The target is UDP-N-acetylbacillosamine N-acetyltransferase from Bacillota, or possibly one domain of it. The binding site is mostly loops, with a little helix and strand, and mixes hydrophobic side chains with polar groups and exposed backbone.

Target sequence: MMNNLLILGAGGHGRVVRETAEAMKFFPRIDFLDDNSEIAIGKLNKFHKFTNEYNYAFVAIGNNLLREKWMNQIQNLFKLPVLIHPISYISPTANICDGTIICAGAIINTNSTIGKGSIISIGAKIDHDCIIGNYTHINAGAIVKSNTIVDDFIKVDAGVIFSG

The starting design is a three-helix minibinder of 83 residues: MSKKKNPLNELQEALLAFNDLVEFLAEEVKDEELEKEGEEVQFEAFERFLEILQTNDPEEKARQYRELAEYVREAKEEFKKRI

Here is the predicted structure of the unmutated complex.
Amino acid sequence: MMNNLLILGAGGHGRVVRETAEAMKFFPRIDFLDDNSEIAIGKLNKFHKFTNEYNYAFVAIGNNLLREKWMNQIQNLFKLPVLIHPISYISPTANICDGTIICAGAIINTNSTIGKGSIISIGAKIDHDCIIGNYTHINAGAIVKSNTIVDDFIKVDAGVIFSG
Amino acid sequence: MSKKKNPLNELQEALLAFNDLVEFLAEEVKDEELEKEGEEVQFEAFERFLEILQTNDPEEKARQYRELAEYVREAKEEFKKRI
């Protein structure tokens, strides 16, 4: 059983995802699929060829709807982990669903829930008792104020203080 | 060499214990069969961690994180006795 990670998407976000996964030190090998990158080991639509060598996969595509599309195609073939940068802070009471990344310096406070396939970018801060939906993008340095619901597919722009 | 008390929360303690085991297995274990056993422990521990992330009861989550850290640390100590 190979505990390797296959990352779908080798663009700028893909390299952030790889760096985060490397920092976690959970995955013996981390490789890309991408349609246009020379560092990829295959095209995105060839993911089914890698199920025997890679237990885990992660969709590293910035567009929220496209990220959902790829997650739906691969979720029954691969385990979709949560990726957490070691210098983030996550309350032990927070719930975080599969396929979500918590980037360097992000903070997830007490009782907050982060849906599946979401991007919590560098330095983003989710205060207490928030409900962050599926396939969201809370961009760099954004602040989601306490007791806020962020609906599925919402992108909160970098540095914004969001309260609904 | 610092002996400062580090007030990591239960989630952080579990991740630290896991990372420590992974580094130990990669650097210190040479026996092929023991390495395979280590990989199985590593896989089980990470799967447990992912499940705890979605456990709703806060007291249960904290308890499960502490148990996971203990399991991983004990597993590392057992591997150390066998090398």
């Amino acid at each position: 059983m190979m505990n390797n990670l296959l990352i779908l998407g080798a663009g700028g976000h893909g390299r952030v995802v790889r760096e985060t996964a490397e920092a976690m030190k959970f995955f013996p090998r981390i490789d890309f699929l991408d349609d246009n990158s020379e560092i990829a080991i295959g095209k995105l639509n060839k993911f089914h060829k890698f199920t025997n060598e890679y237990n885990y996969a992660f969709v590293a595509i910035g567009n929220n709807l496209l990220r959902e599309k790829w997650m739906n195609q691969i979720q029954n073939l691969f385990k979709l982990p949560v990726l957490i940068h070691p210098i983030s802070y996550i309350s032990p009471t927070a719930n975080i669903c599969d396929g979500t990344i918590i980037c360097a310096g992000a903070i997830i406070n007490t009782n907050s829930t982060i849906g599946k396939g979401s991007i919590i970018s560098i330095g983003a801060k989710i205060d207490h008792d928030c409900i962050i939906g599926n396939y969201t993008h809370i961009n760099a340095g954004a602040i989601v104020k306490s007791n806020t619901i962020v609906d599925d597919f919402i992108k909160v722009d970098a540095g914004v203080i969001f309260s609904g | 060499m610092s002996k400062k008390k580090n007030p990591l929360n239960e989630l952080q303690e579990a991740l630290l214990a896991f990372n420590d085991l992974v580094e130990f297995l990669a650097e210190e274990v040479k026996d092929e069969e023991l390495e395979k056993e280590g990989e199985e422990v590593q896989f089980e521990a990470f799967e447990r961690f992912l499940e705890i992330l979605q456990t709703n009861d806060p007291e249960e989550k904290a308890r499960q994180y502490r148990e996971l850290a203990e399991y991983v640390r004990e597993a590392k100590e057992e591997f150390k006795k066998r090398i």

All structures and binding effects here are computed and would need experiments to confirm them. Substitutions are always in the binder, and each mutant is compared with the parent sequence, meaning the best design so far.

With V22A, predicted binding improves greatly, and this mutant becomes the parent sequence. Valine and alanine at this helix 1 position both pack against target K25. The smaller side chain may let the helix settle more comfortably, but the contacts alone don't explain so large a gain.

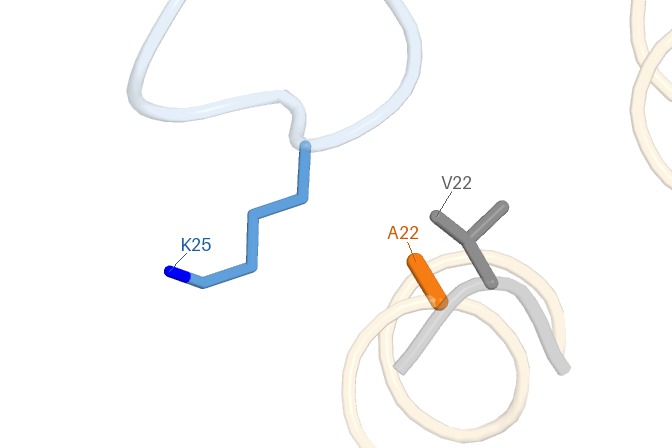
V22A beside target K25, with the old side chain in gray, the new one in orange and target residues in blue. Throughout, dashed lines are the polar contacts of just the one model drawn; the text follows the consensus of the predictions, so the two can differ.

Q12M shows a large loss in computed affinity. The binder's glutamine lies against target Y89, whereas methionine leaves that ring and only grazes target P86, S88 and I90. Extra hydrophobicity seems to be of little use when the side chain has nothing to rest on.

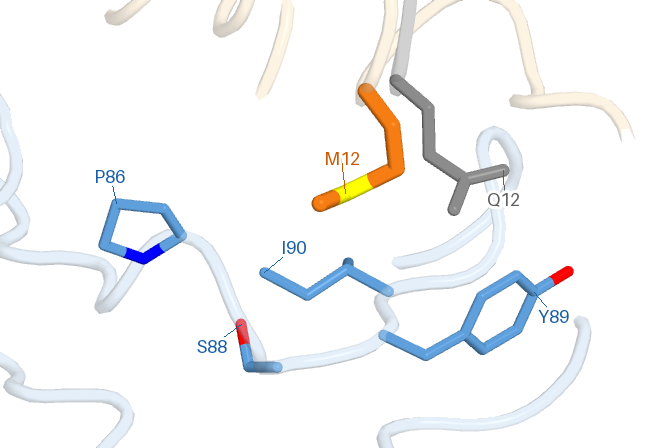
Q12M with target P86, S88, Y89 and I90.

After A62I+Y71F, the binder is expected to bind much more tightly, and both substitutions are carried forward. In helix 3, A62 has no lasting contact, but the larger isoleucine reaches the nonpolar ring of target P92. Binder P58 also begins to pack on target T93. Position 71 stays off the target with either ring, so I62 is the likelier cause, though neither substitution is tested alone.

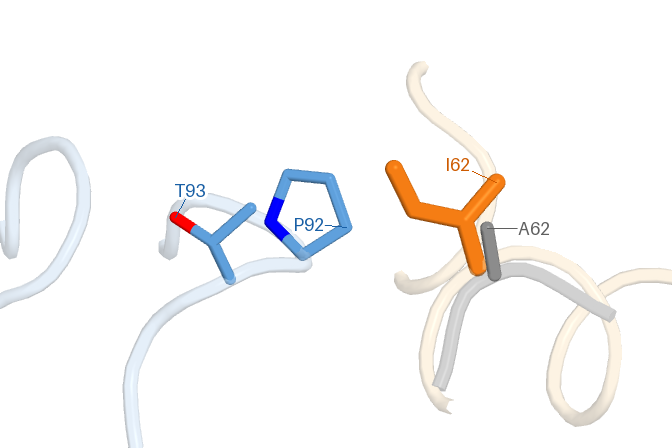
A62I with target P92 and T93.

Computationally, E10Y+N56D binds less well than the parent sequence. Binder E10 only brushes target P92, and tyrosine finds no steady partner. In the loop after helix 2, aspartate loses the hydrogen bond that binder N56 makes to target N95. That could contribute, but the pair leaves the cause open.

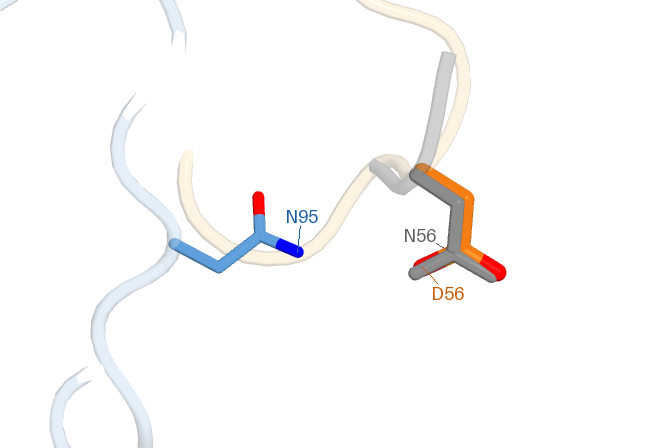
N56D beside target N95.

The modelled interaction loses strength with L53M. Both residues pack on target V82, I84 and I96, and both keep a backbone-to-backbone hydrogen bond with I96. The contacts don't account for the loss, although branched leucine may fill this hydrophobic patch better than flexible methionine.

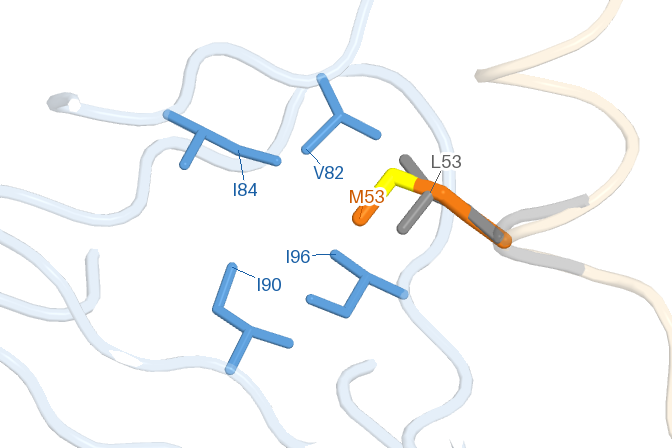
L53M among target V82, I84, I90 and I96.

E47L+I62L weakens predicted affinity. Binder E47 forms a hydrogen bond to target Y56 and a salt bridge with target K79. Leucine still lies against the lysine but can make neither polar interaction. Since L62 keeps the contact with target P92, the missing carboxylate is the more obvious suspect.

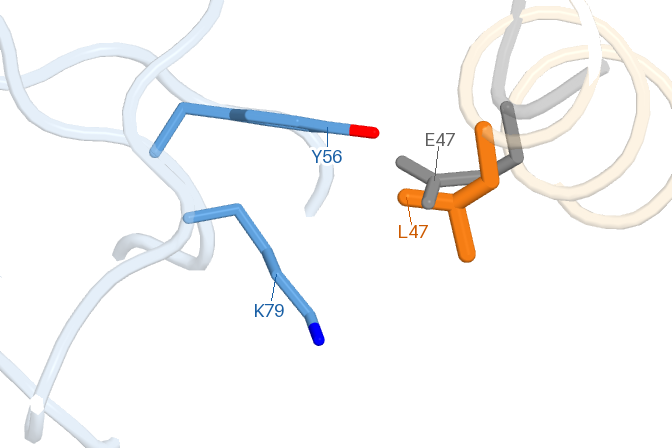
E47L with target Y56 and K79.

Predicted binding is sharply reduced by F46K+E47R, and the binder has no reliable modelled placement. In the parent sequence, F46 nestles among target M24, F26, F27, Y56 and P81. Lysine would bring a charge into that hydrophobic cluster, while arginine at 47 would face the like charge of target K79. Either could be disruptive.

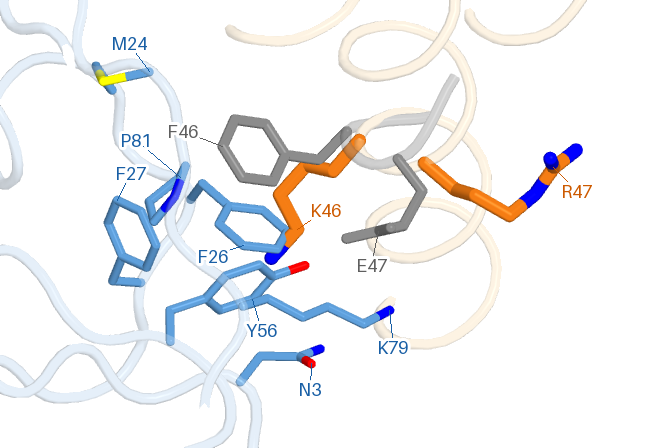
F46K+E47R laid onto the earlier design's pose, with target N3, M24, F26, F27, Y56, K79 and P81.

For L11I+F46L, the calculation gives a large loss in affinity. Binder L11 spans target I90 and P92, but isoleucine touches only I90. Leucine at 46 keeps target F26, F27 and Y56 while losing M24 and P81. Both substitutions preserve hydrophobicity, which suggests that shape and reach matter too.

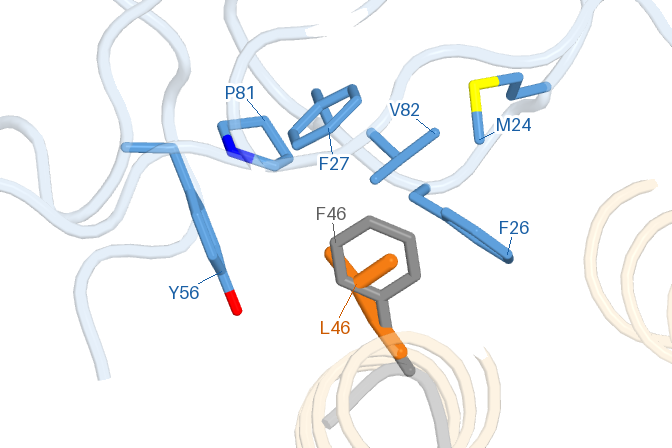
F46L with target M24, F26, F27, Y56, P81 and V82.

After L11Y, the binder is expected to bind more weakly than the parent sequence. Tyrosine keeps target I90 but loses P92, and binder F49 comes away from target I84. The bulky ring may be nudging the neighboring packing out of place.

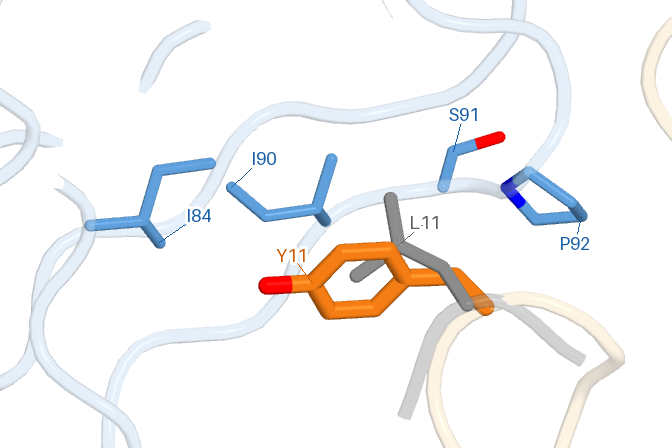
L11Y with target I84, I90, S91 and P92.

Computationally, N9D+Y65D fares far worse, with no trustworthy bound arrangement. Binder N9 hydrogen-bonds to the backbone of target I90, and both N9 and Y65 pack on target P92. The pair removes an amide donor and an aromatic ring and puts two negative charges near the proline, probably a poor match for that nonpolar surface.

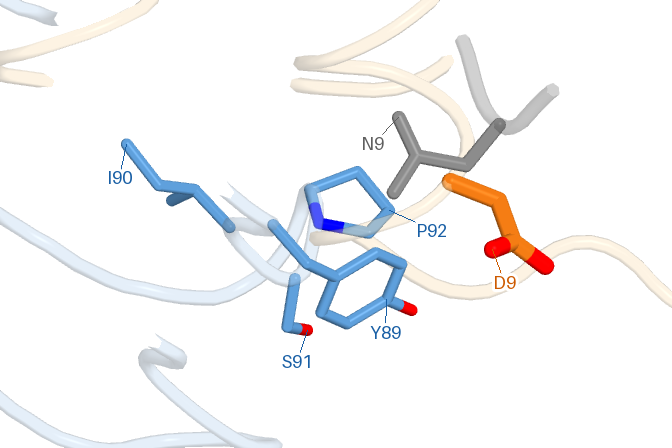
N9D laid onto the earlier design's pose, with target Y89, I90, S91 and P92.

The predicted interaction loses much of its strength with F18I+K61V, and where the binder sits becomes uncertain. In the parent sequence, F18 packs against target F26, while K61 lies along target T93 and hydrogen-bonds to N95 and the backbone of A94. Valine cannot supply those bonds and isoleucine lacks the ring, so both substitutions may cost something.

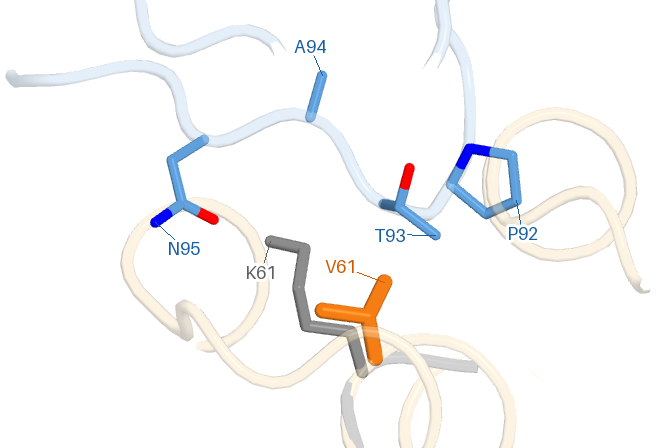
K61V laid onto the earlier design's pose, with target P92, T93, A94 and N95.

Q12I+F43L greatly weakens computed affinity and yields no convincing docked structure. The residues replaced are Q12, which rests on target Y89, and F43, which rests on target N3. Given the Q12M result, replacing the glutamine could be enough to explain this, though F43L may add to it.

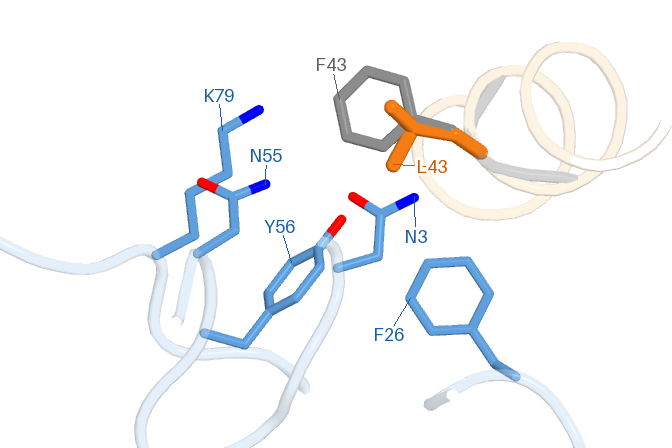
F43L laid onto the earlier design's pose, with target N3, F26, N55, Y56 and K79.

With Q54D+K61G, predicted binding falls steeply, and the binding mode cannot be assigned with confidence. Binder Q54 packs on target C97 and hydrogen-bonds to D98, an acid that would tend to repel an aspartate. Glycine removes the whole side chain at 61, along with its hydrogen bonds, and may also loosen helix 3.

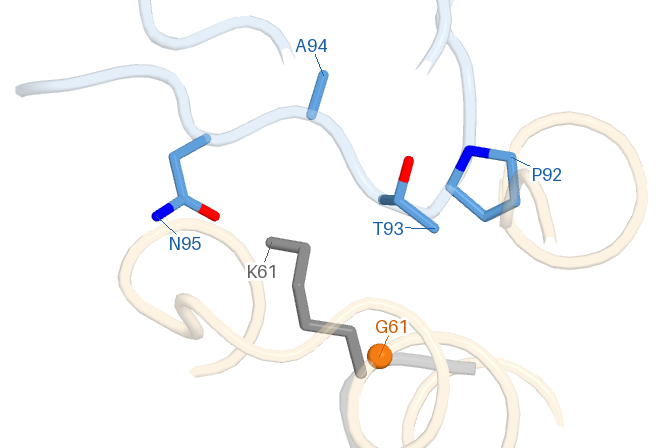
K61G laid onto the earlier design's pose, with target P92, T93, A94 and N95.

L11A+G38A comes out with a loss in computed affinity. Alanine at 11 is too short to do more than skim target I90 and P92, and position 38 has no stable target contact before or after. All three replacements for L11 give up firm packing on P92, which points to leucine having the shape to cover both residues.

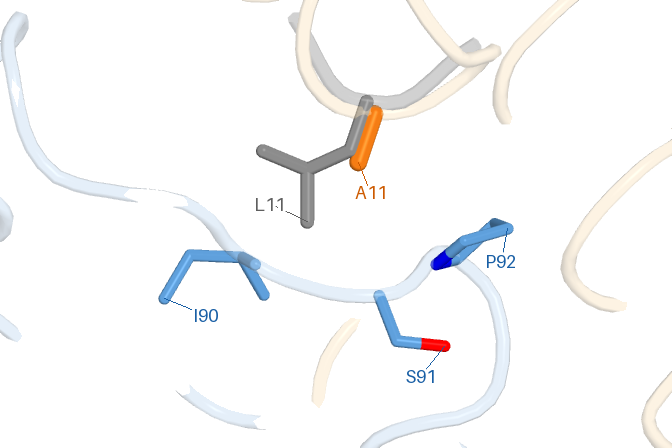
L11A with target I90, S91 and P92.

After F46M+L50A, expected affinity is below that of the parent sequence. Methionine holds only target F26 and Y56, and alanine loses the packing of L50 on target P81 and V82. Binder F43 also leaves target N3, and binder L53 leaves target I84. Shrinking side chains on adjacent turns of helix 2 appears to loosen much of that face.

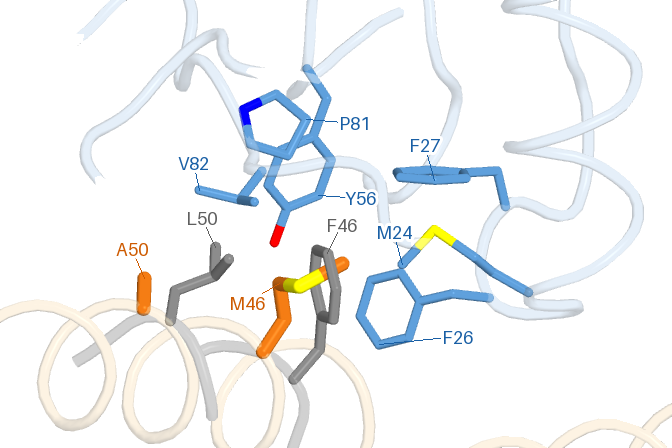
F46M+L50A with target M24, F26, F27, Y56, P81 and V82.

Computationally, L15I+F43Y binds better and becomes the parent sequence. Position 15 only grazes target I84 with either residue. Tyrosine at 43 trades packing on target N3 for a hydrogen bond to target K79, and binder E23 picks up packing on target K25. The added hydroxyl is a plausible source of the gain, though its effect is not separated from that of L15I.

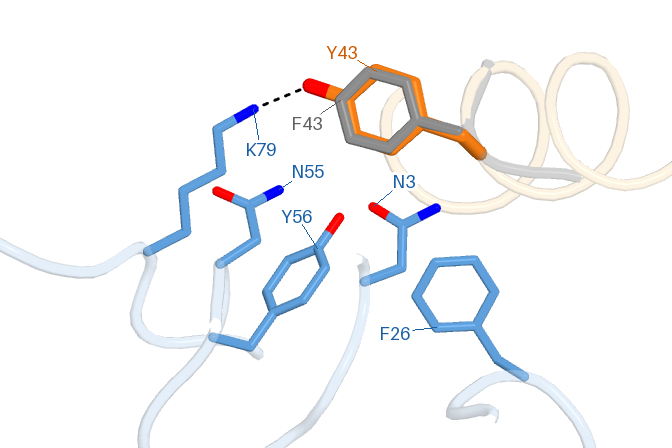
F43Y with target N3, F26, N55, Y56 and K79.

The modelled interaction is far weaker with N9W+P58Q. By now, binder N9 hydrogen-bonds to both target Y89 and the I90 backbone, and packs on P92. Tryptophan merely packs on Y89. Binder Q58 keeps target T93 and adds a hydrogen bond to target N111, and binder Q12 gains one to the target S88 backbone. These new bonds apparently cannot replace what the small amide provides.

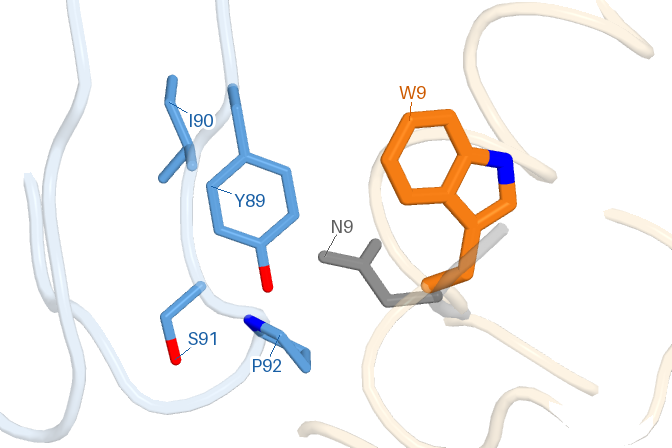
N9W with target Y89, I90, S91 and P92.

N56T+P58K leaves predicted affinity about where it is, so the parent sequence stays. Threonine loses the hydrogen bond to target N95, while lysine packs on target N111 as well as T93. Binder E23 also loses its packing on target K25. The changes may cancel, or the N56 bond may simply be worth little.

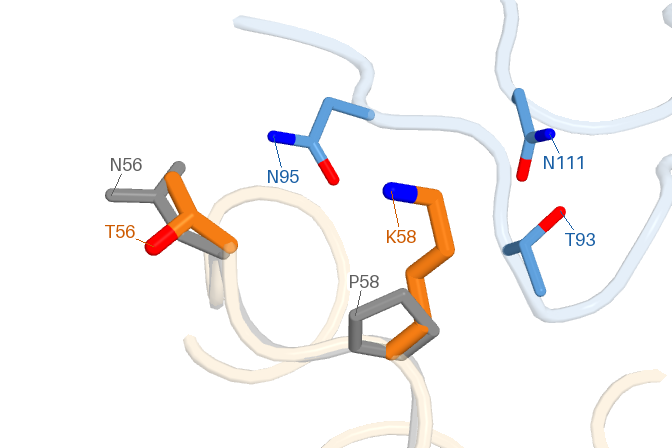
N56T+P58K with target T93, N95 and N111.

The best design overall carries L15I+V22A+F43Y+A62I+Y71F. It is predicted to bind far better than the starting design, with a confidently modelled interface.

Final sequence: MSKKKNPLNELQEAILAFNDLAEFLAEEVKDEELEKEGEEVQYEAFERFLEILQTNDPEEKIRQYRELAEFVREAKEEFKKRI

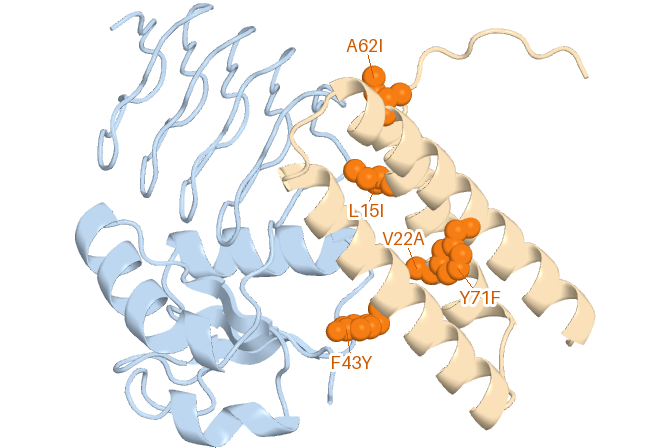
The final complex, with the target in pale blue, the binder in pale orange and side chains that differ from the start as orange spheres.

For this target, the predictions favor a closely fitted hydrophobic face on helix 2. That means phenylalanine at binder position 46 for the cluster around target F26, F27 and Y56, and leucines at 50 and 53 for the stretch from target P81 to I84. Around target P92 they favor leucine at 11, isoleucine at 62 and tyrosine at 65. Near target K25 and F26, they favor a small alanine at 22 and retaining the ring of F18.

The preferred polar residues each have a specific partner. Binder N9 meets target Y89 and the I90 backbone, Q12 rests on Y89, Y43 and E47 engage K79, Q54 meets D98, and K61 reaches A94 and N95. Many of these preferences come from paired substitutions, so their individual weights are uncertain, and positions 56 and 58 look more tolerant.

The predictions argue against charges in the hydrophobic patches, like charges facing target K79 or D98, and smaller side chains at 11, 46 or 50. They also disfavor swapping well-placed polar residues such as N9, Q12 and E47 for hydrophobic ones.